Designing an antibody Fv against the Magnoliopsida protein FAM136A

Target sequence: MNHIAAAEEQLVSERLRRKLNEINLAAQAQLSGVQDHVNFTLQQAYFKCAYECFDRKRKQEEISNCVEHCSVPVVNAQALVENEMAKFQERLNRSLMVCQDKFESAKLQQIRTDAMKDMESCVDQSIQESIKTLPHVVARLKTSLSINE

Starting Fv, numbered sequentially along each chain (H: marks heavy, L: light, and target residues have no prefix): VH: DVQLQESGPSLVKPSQTLSLTCSVTGDSITIDGWSWIRKFPGNRLEYMGFVLFLDITLYNPSLKSRISITRDTSKNQYYLDLNSVTTEDTATYYCANRRLGYWGQGTLVTVSA VL: DIVLTQSPATLSVTPGNSVSLSCRASQSVGSKLHWYQQKSHESPRLLIKYANKLDSGIPSRFSGSGSGTDFTLSINSVETEDFGMYFCQQHYNQIFTFGGGTKLEIK

Predicted structure:
């Protein structure tokens, strides 16, 4: 491969990475309320619950079990957020794989010389469609976590 | 001309990690997809998985979390790591582009004590 | 998983005769099936892409046909360099699968 073609591929790769950063920024912005609930509201409730586990009439094993039980809501909330974001990433990856399939098929069949531009357009469309799904992911999380706006 | 060359150990002990390198010449690995395939004794071929542009991966479920495929575009190389190997992982390992139009020559890896 | 069943497992032929190799998929793969040849101590070589399209540099005595679940690789007038293993491979799914192979050997 000559270094003109390699440099063009590097530029395309960098453009696509910057577009993926748009998803990260959008997710961070839209998840902020959910993250605040987990990191502040649920954590505060956990420590308040755990504080009340300490009683001089209890054995140390009883205190430890009590504290562990207090953590369940926070742990479950963290798992729910992680699972939804994993599903979101999986759907995005699947959409991007379709773009790669189209690009590779065009090269294998020697159909077009502008397959790179088609792949960039496919990737951009996939990213924009994924960003549009973020409000629905957030709504599901808020419902599952009983968060009121 | 695109050429792929596997390199790495030919003998690995059970429970260790099998690590292989594919060196690609004649084309950049940056945008294309790249895969690993293995051929067991008895001529059975198994597609192990691939790495795409932006480092997107997909792995054969039969390998679960044991497999990792990574790449280094500055060296024009991509890699296979297979954890916790057993004698059943003895095979000839091939690197190839994702669509399997170009293959390396293969490297036999034997897993034995 | 899409299972590809190749038959026969072994096919003995005298050079100059013609043969057909079968590949049957457990579900429809459309035309997303490739054929490969592998000789001893060599890597697989792509012969037929998308069921019926010859890859560049492959002799015209090779041809492919079929779609959906039933596929055939035909070799017209087998030559001595044709002996070896033949595999079909589906690319309908993202994780590809291969048939068990057909060994073509001299009779």
């Amino acid at each position: 491969m000559n270094h003109i073609a390699a440099a063009e591929e590097q530029l395309v790769s960098e453009r696509l990475r910057r577009k993926l950063n748009e998803i990260n920024l959008a997710a961070q912005a839209q998840l902020s309320g959910v993250q605040d609930h987990v990191n502040f509201t649920l954590q505060q409730a956990y420590f308040k619950c755990a504080y009340e586990c300490f009683d001089r009439k209890r054995k140390q094993e009883e205190i430890s079990n009590c504290v562990e039980h207090c953590s369940v809501p926070v742990v479950n909330a963290q798992a729910l957020v992680e699972n939804e974001m994993a599903k979101f990433q999986e759907r995005l990856n699947r959409s991007l794989m379709v773009c790669q399939d189209k690009f590779e098929s065009a090269k294998l069949q020697q159909i077009r010389t502008d397959a790179m531009k088609d792949m960039e357009s496919c990737v951009d469309q996939s990213i924009q469609e994924s960003i549009k799904t973020l409000p629905h992911v957030v709504a599901r999380l808020k419902t599952s976590l009983s968060i009121n706006e | 001309d695109v050429q792929l060359q596997e390199s790495g150990p030919s003998l690995v002990k059970p429970s260790q990690t099998l690590s292989l390198t594919c060196s690609v010449t004649g084309d950049s690995i940056t945008i294309d997809g790249w895969s690993w395939i293995r051929k067991f004794p008895g001529n059975r071929l198994e597609y192990m998985g691939f790495v795409l542009f932006l480092d997107i991966t997909l792995y054969n479920p039969s390998l679960k979390s044991r497999i990792s495929i990574t790449r280094d575009t500055s060296k024009n190389q991509y890699y296979l790591d297979l954890n916790s190997v057993t004698t059943e992982d003895t095979a000839t390992y091939y690197c190839a582009n994702r669509r399997l139009g170009y293959w390396g020559q293969g490297t036999l890896v034997t897993v034995s004590a | 998983d899409i299972v590809l069943t190749q038959s026969p497992a072994t096919l003995s032929v005298t050079p100059g005769n013609s043969v057909s190799l079968s590949c049957r998929a457990s579900q429809s793969v459309g035309s997303k099936l490739h054929w490969y040849q592998q000789k001893s101590h060599e890597s697989p070589r792509l012969l037929i892409k998308y069921a019926n399209k010859l890859d560049s540099g492959i002799p015209s005595r090779f041809s492919g046909s079929g779609s959906g679940t039933d596929f055939t690789l035909s070799i017209n007038s087998v030559e001595t360099e044709d002996f070896g293993m033949y595999f079909c491979q589906q690319h309908y799914n993202q994780i590809f699968t291969f048939g068990g192979g057909t060994k073509l050997e001299i009779k």

All structures and outcomes here are computed, and none has been confirmed by experiment.

What happens when the starting design, the first reference, receives H:T30I and H:I56L? Predicted binding is essentially unchanged, so the reference stays. In CDR-H1, isoleucine keeps threonine's contact with E9 and adds Q10. In CDR-H2, leucine retains L96 but lets go of N93 and M97, so the two effects may offset each other.

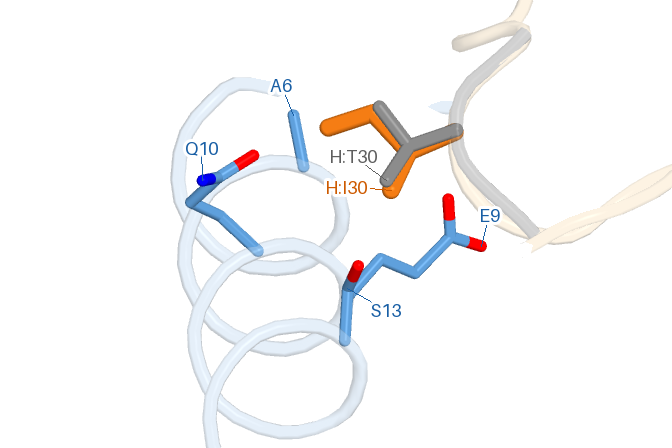
H:T30I near A6, E9, Q10 and S13, with the old side chain gray, the new one orange and target residues blue. Throughout, dashed lines are the polar contacts of just the one model drawn; the text goes by what most predictions agree on, which may be fewer bonds.

How does a candidate with H:S28I and L:K53S fare? It brings a large predicted loss and cannot be placed reliably on the target. H:S28 hydrogen-bonds to E9, which an isoleucine side chain cannot do, while L:K53 only grazes Q109. The missing hydroxyl is therefore the likelier cause.

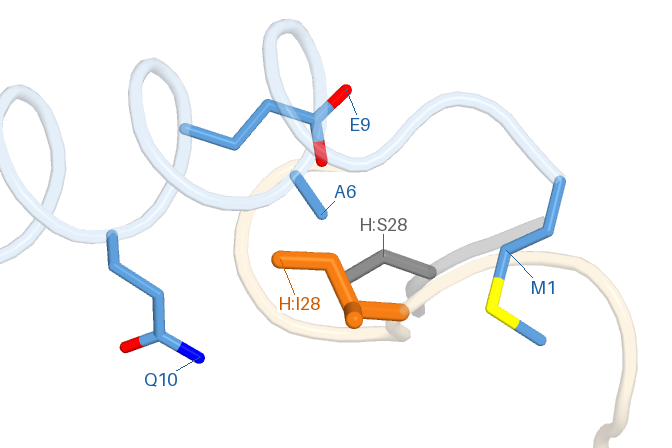
H:S28I with target residues M1, A6, E9 and Q10.

What about H:L58A with H:G101Q? The prediction is about level, and neither is kept. Alanine gives up most of leucine's packing against M97, while the new CDR-H3 glutamine reaches L108. Elsewhere, L:Q94 loses its hydrogen bond to D101.

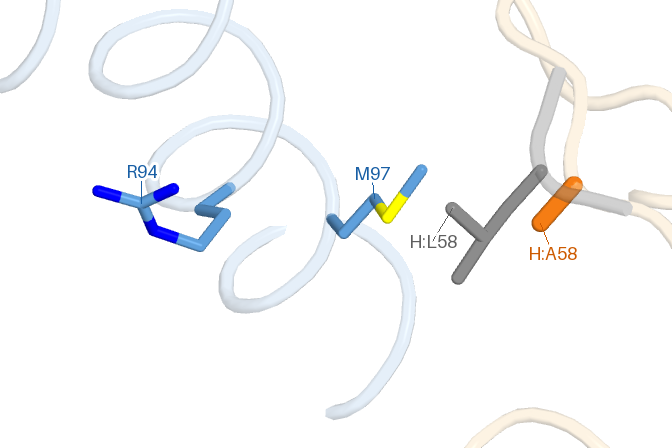
H:L58A beside R94 and M97 of the target.

What follows from H:D32T and H:R98H? The modelled interface deteriorates sharply, leaving no trustworthy pose. In the reference, H:D32 forms a salt bridge with K107, and H:R98 pairs with D101 and E104. Threonine is neutral and histidine is short and mostly uncharged, so lost charge pairing is a plausible explanation.

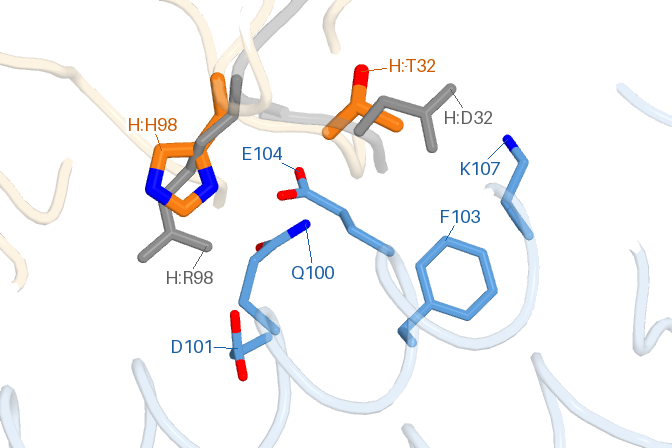
H:R98H and H:D32T with Q100, D101, F103, E104 and K107.

How do H:F53D and H:R98K compare with the reference? They come out far behind in the prediction, with the binding position uncertain. H:F53 lies against L16, Q100 and V123, a largely hydrophobic site where aspartate's charge is probably costly. Lysine keeps the charge of H:R98 but lacks arginine's broad hydrogen-bonding group, so it may contribute too.

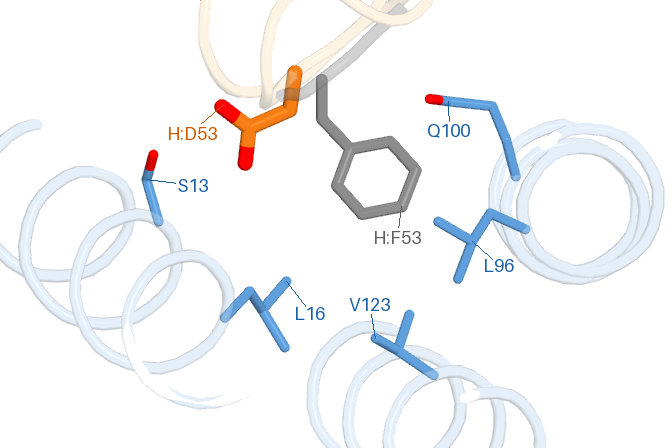
H:F53D, laid onto the earlier design's pose, among S13, L16, L96, Q100 and V123.

What is the effect of H:T30S and H:D55S? Predicted binding is reduced, and no dependable pose emerges. Serine lacks the methyl group that may help H:T30 pack against E9, and it cannot reproduce the salt bridge from H:D55 to R17. Either could matter.

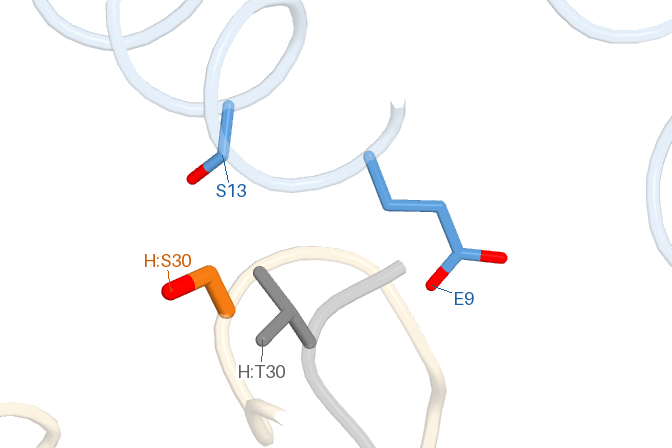
H:T30S next to E9 and S13.

Where do H:S28Y and H:D32G lead? The modelled interaction gets much weaker, and its geometry is unresolved. Tyrosine may be too bulky for the spot where serine bonds to E9, and glycine removes the charge that pairs with K107. This candidate cannot separate the two.

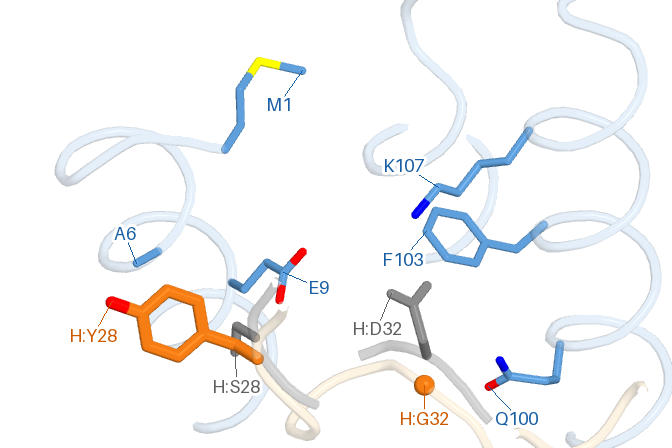
H:S28Y and H:D32G with M1, A6, E9, Q100, F103 and K107.

What do H:G26S and H:L54F do? The result is a predicted loss. H:G26's backbone hydrogen bond to M1 gives way to a faint contact with N2. Phenylalanine covers L16, R17 and L20 just as leucine does, but its neighbours suffer: H:F53 loses L16 and its backbone bond to Q100, and H:D55 parts from R17. The larger ring may be displacing CDR-H2.

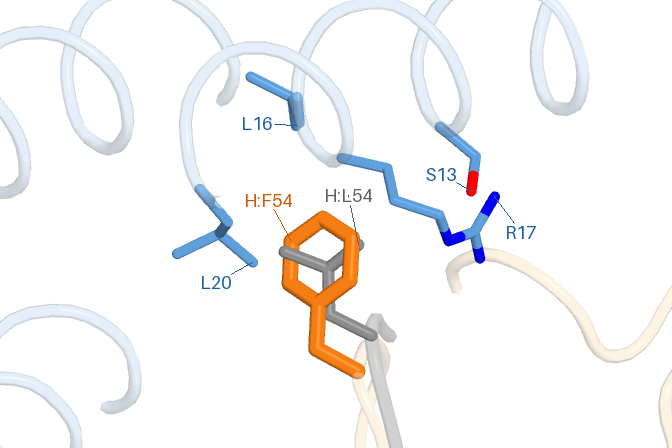
H:L54F against S13, L16, R17 and L20.

And H:I56D together with H:L58N? The modelled interface deteriorates. H:I56 packs against N93, L96 and M97, whereas aspartate only brushes M97, and asparagine at H:58 makes no lasting contact. H:F53 and H:L54 also lose contacts, although H:D27 gains a salt bridge to K107. Polar side chains seem a poor cover for L96 and M97.

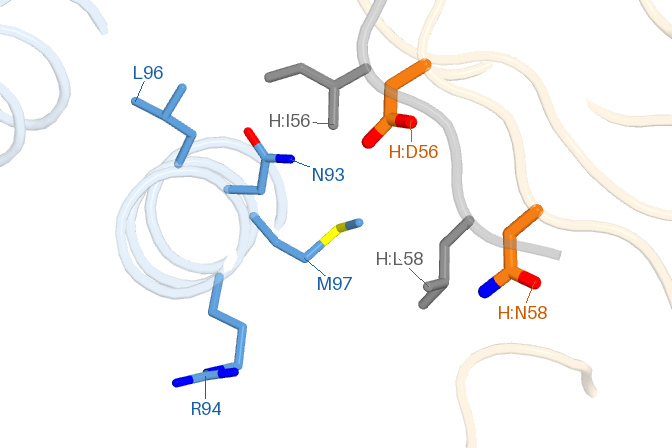
H:I56D and H:L58N near N93, R94, L96 and M97.

How does H:S28T perform alongside H:D32G? Predicted binding barely moves, and the reference stands. Threonine preserves the hydrogen bond to E9 and adds packing on M1 and A6. Glycine gives up the K107 salt bridge, and H:R98 loses its bridge to E104. Since H:D32G is tolerated here, tyrosine looks the likelier cause of the earlier loss with H:S28Y.

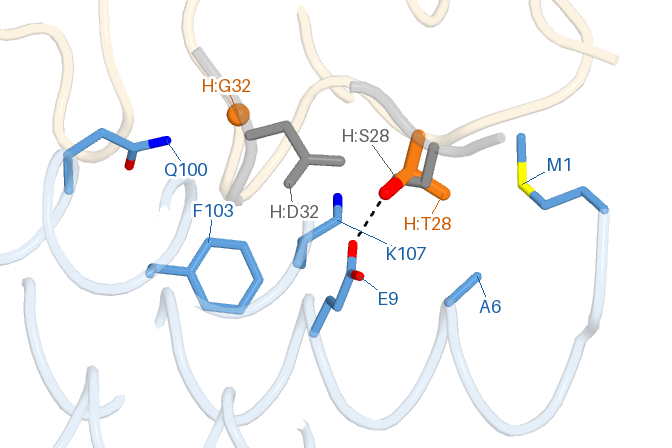
H:S28T and H:D32G with M1, A6, E9, Q100, F103 and K107.

What comes of H:I31L and L:D55H? The modelled interface improves, and this candidate becomes the reference. Leucine keeps isoleucine's contacts with E9, F103, M116 and M119 and the backbone bond to Q100, while trading S13 for V12. H:D27 gains a salt bridge with R112, though some packing on M97, N93 and E104 disappears. L:55 has no steady target contact before or after, so a better leucine fit is the simplest reading, though unproven.

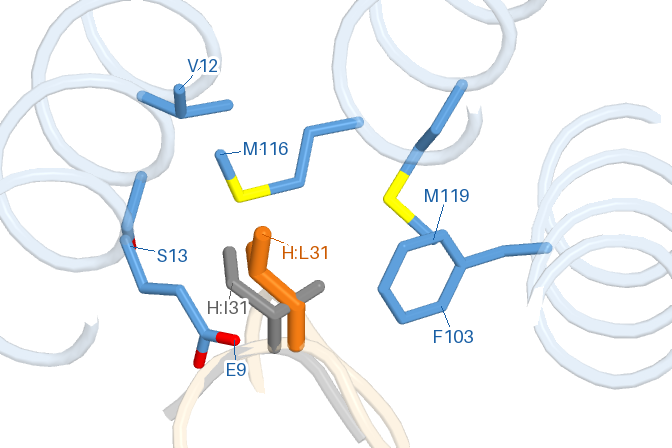
H:I31L among E9, V12, S13, F103, M116 and M119.

What if the new reference takes H:T30I and H:L31I? It comes out behind in the prediction. Isoleucine at H:30 touches E9 and Q10 but loses the hydrogen bond that threonine now makes to Q10. Returning to isoleucine at H:31 drops V12, and the bridge from H:D27 to R112 goes too. This fits a preference for leucine, although H:T30I may share responsibility.

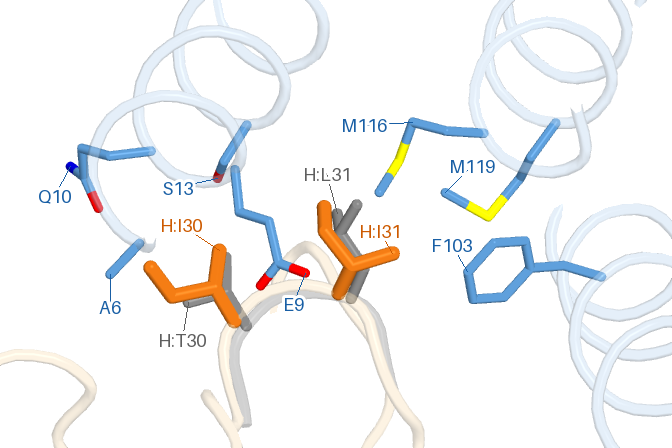
H:L31I and H:T30I with A6, E9, Q10, S13, F103, M116 and M119.

What does H:D32G yield with L:Q94Y? The pair gives a predicted gain and is carried forward. In CDR-L3, glutamine hardly reaches D101, whereas tyrosine packs against R94 and M97, whose long side chains suit an aromatic ring. H:F50 also regains M97. Glycine forfeits its K107 salt bridge, and H:F53 and H:I56 shed some contacts. Tyrosine probably drives the gain, though it is never tested alone.

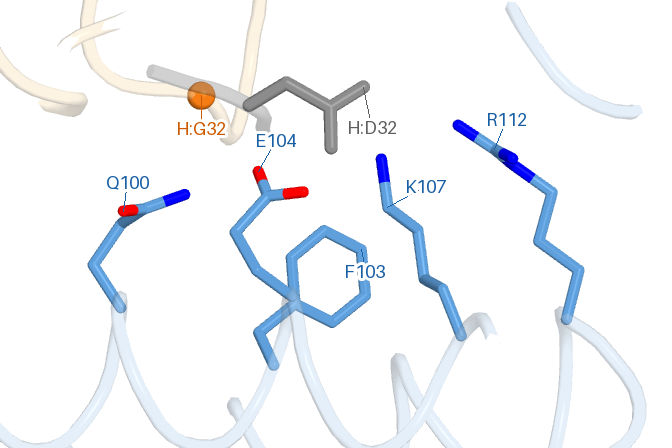
H:D32G near Q100, F103, E104, K107 and R112.

What changes with H:S28T and H:L58N? Predicted binding stays about the same, and neither is adopted. Threonine packs on A6 and E9 in place of serine's hydrogen bond. H:L58 has no steady contact in this reference, and asparagine makes none either.

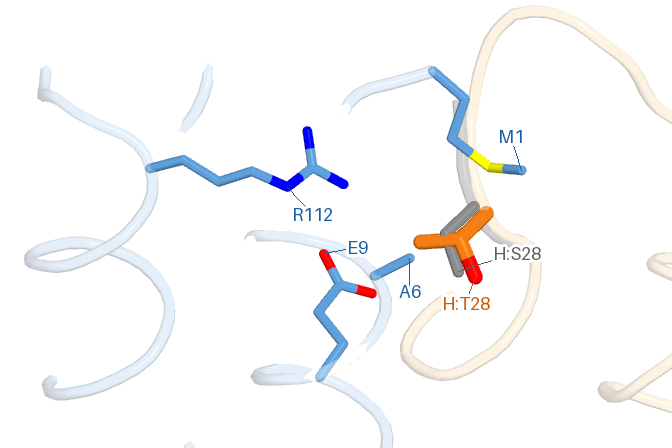
H:S28T with M1, A6, E9 and R112.

The best design overall carries H:I31L, H:D32G, L:D55H and L:Q94Y. It comes out far ahead of the start in the prediction, with moderate confidence in its modelled interface.

Final sequence: VH: DVQLQESGPSLVKPSQTLSLTCSVTGDSITLGGWSWIRKFPGNRLEYMGFVLFLDITLYNPSLKSRISITRDTSKNQYYLDLNSVTTEDTATYYCANRRLGYWGQGTLVTVSA VL: DIVLTQSPATLSVTPGNSVSLSCRASQSVGSKLHWYQQKSHESPRLLIKYANKLHSGIPSRFSGSGSGTDFTLSINSVETEDFGMYFCQQHYNYIFTFGGGTKLEIK

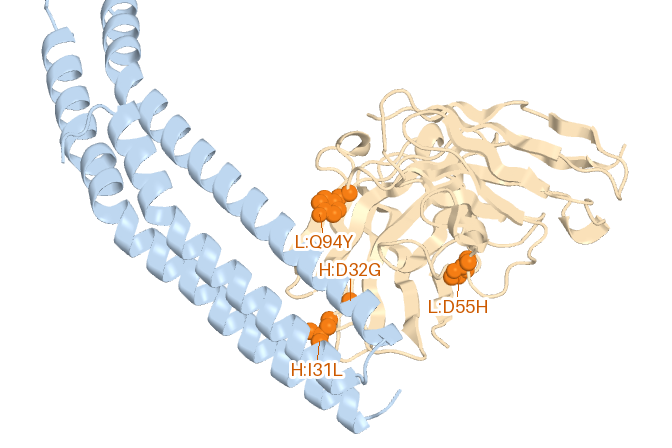
The whole final complex, with the target pale blue, the binder pale orange and side chains that differ from the start as orange spheres.

What, then, does this target want from a binder? The predictions favor hydrophobic side chains against its helices, mostly from the heavy chain. Leucine at H:31 fits among V12, F103, M116 and M119. H:F53 covers L96, M119 and V123, H:L54 covers L16 and L20, and H:I56 meets N93 and L96. H:F50, H:L52 and the aromatic L:Y94 gather around M97.

Around this core, the predictions favor a small hydroxyl side chain at H:28 beside E9, threonine at H:30, and complementary charges: H:D27 with K107 and R112, H:D55 with R17, and H:R98 and H:R99 with D101. H:32 can do without its charge, and H:58 tolerates smaller residues.

The changes to avoid are large or purely hydrophobic side chains at H:28, acids at H:53 or H:56, extra bulk at H:54, and replacing H:R98 or H:D55. Because every candidate pairs substitutions, these preferences for individual positions remain inferences.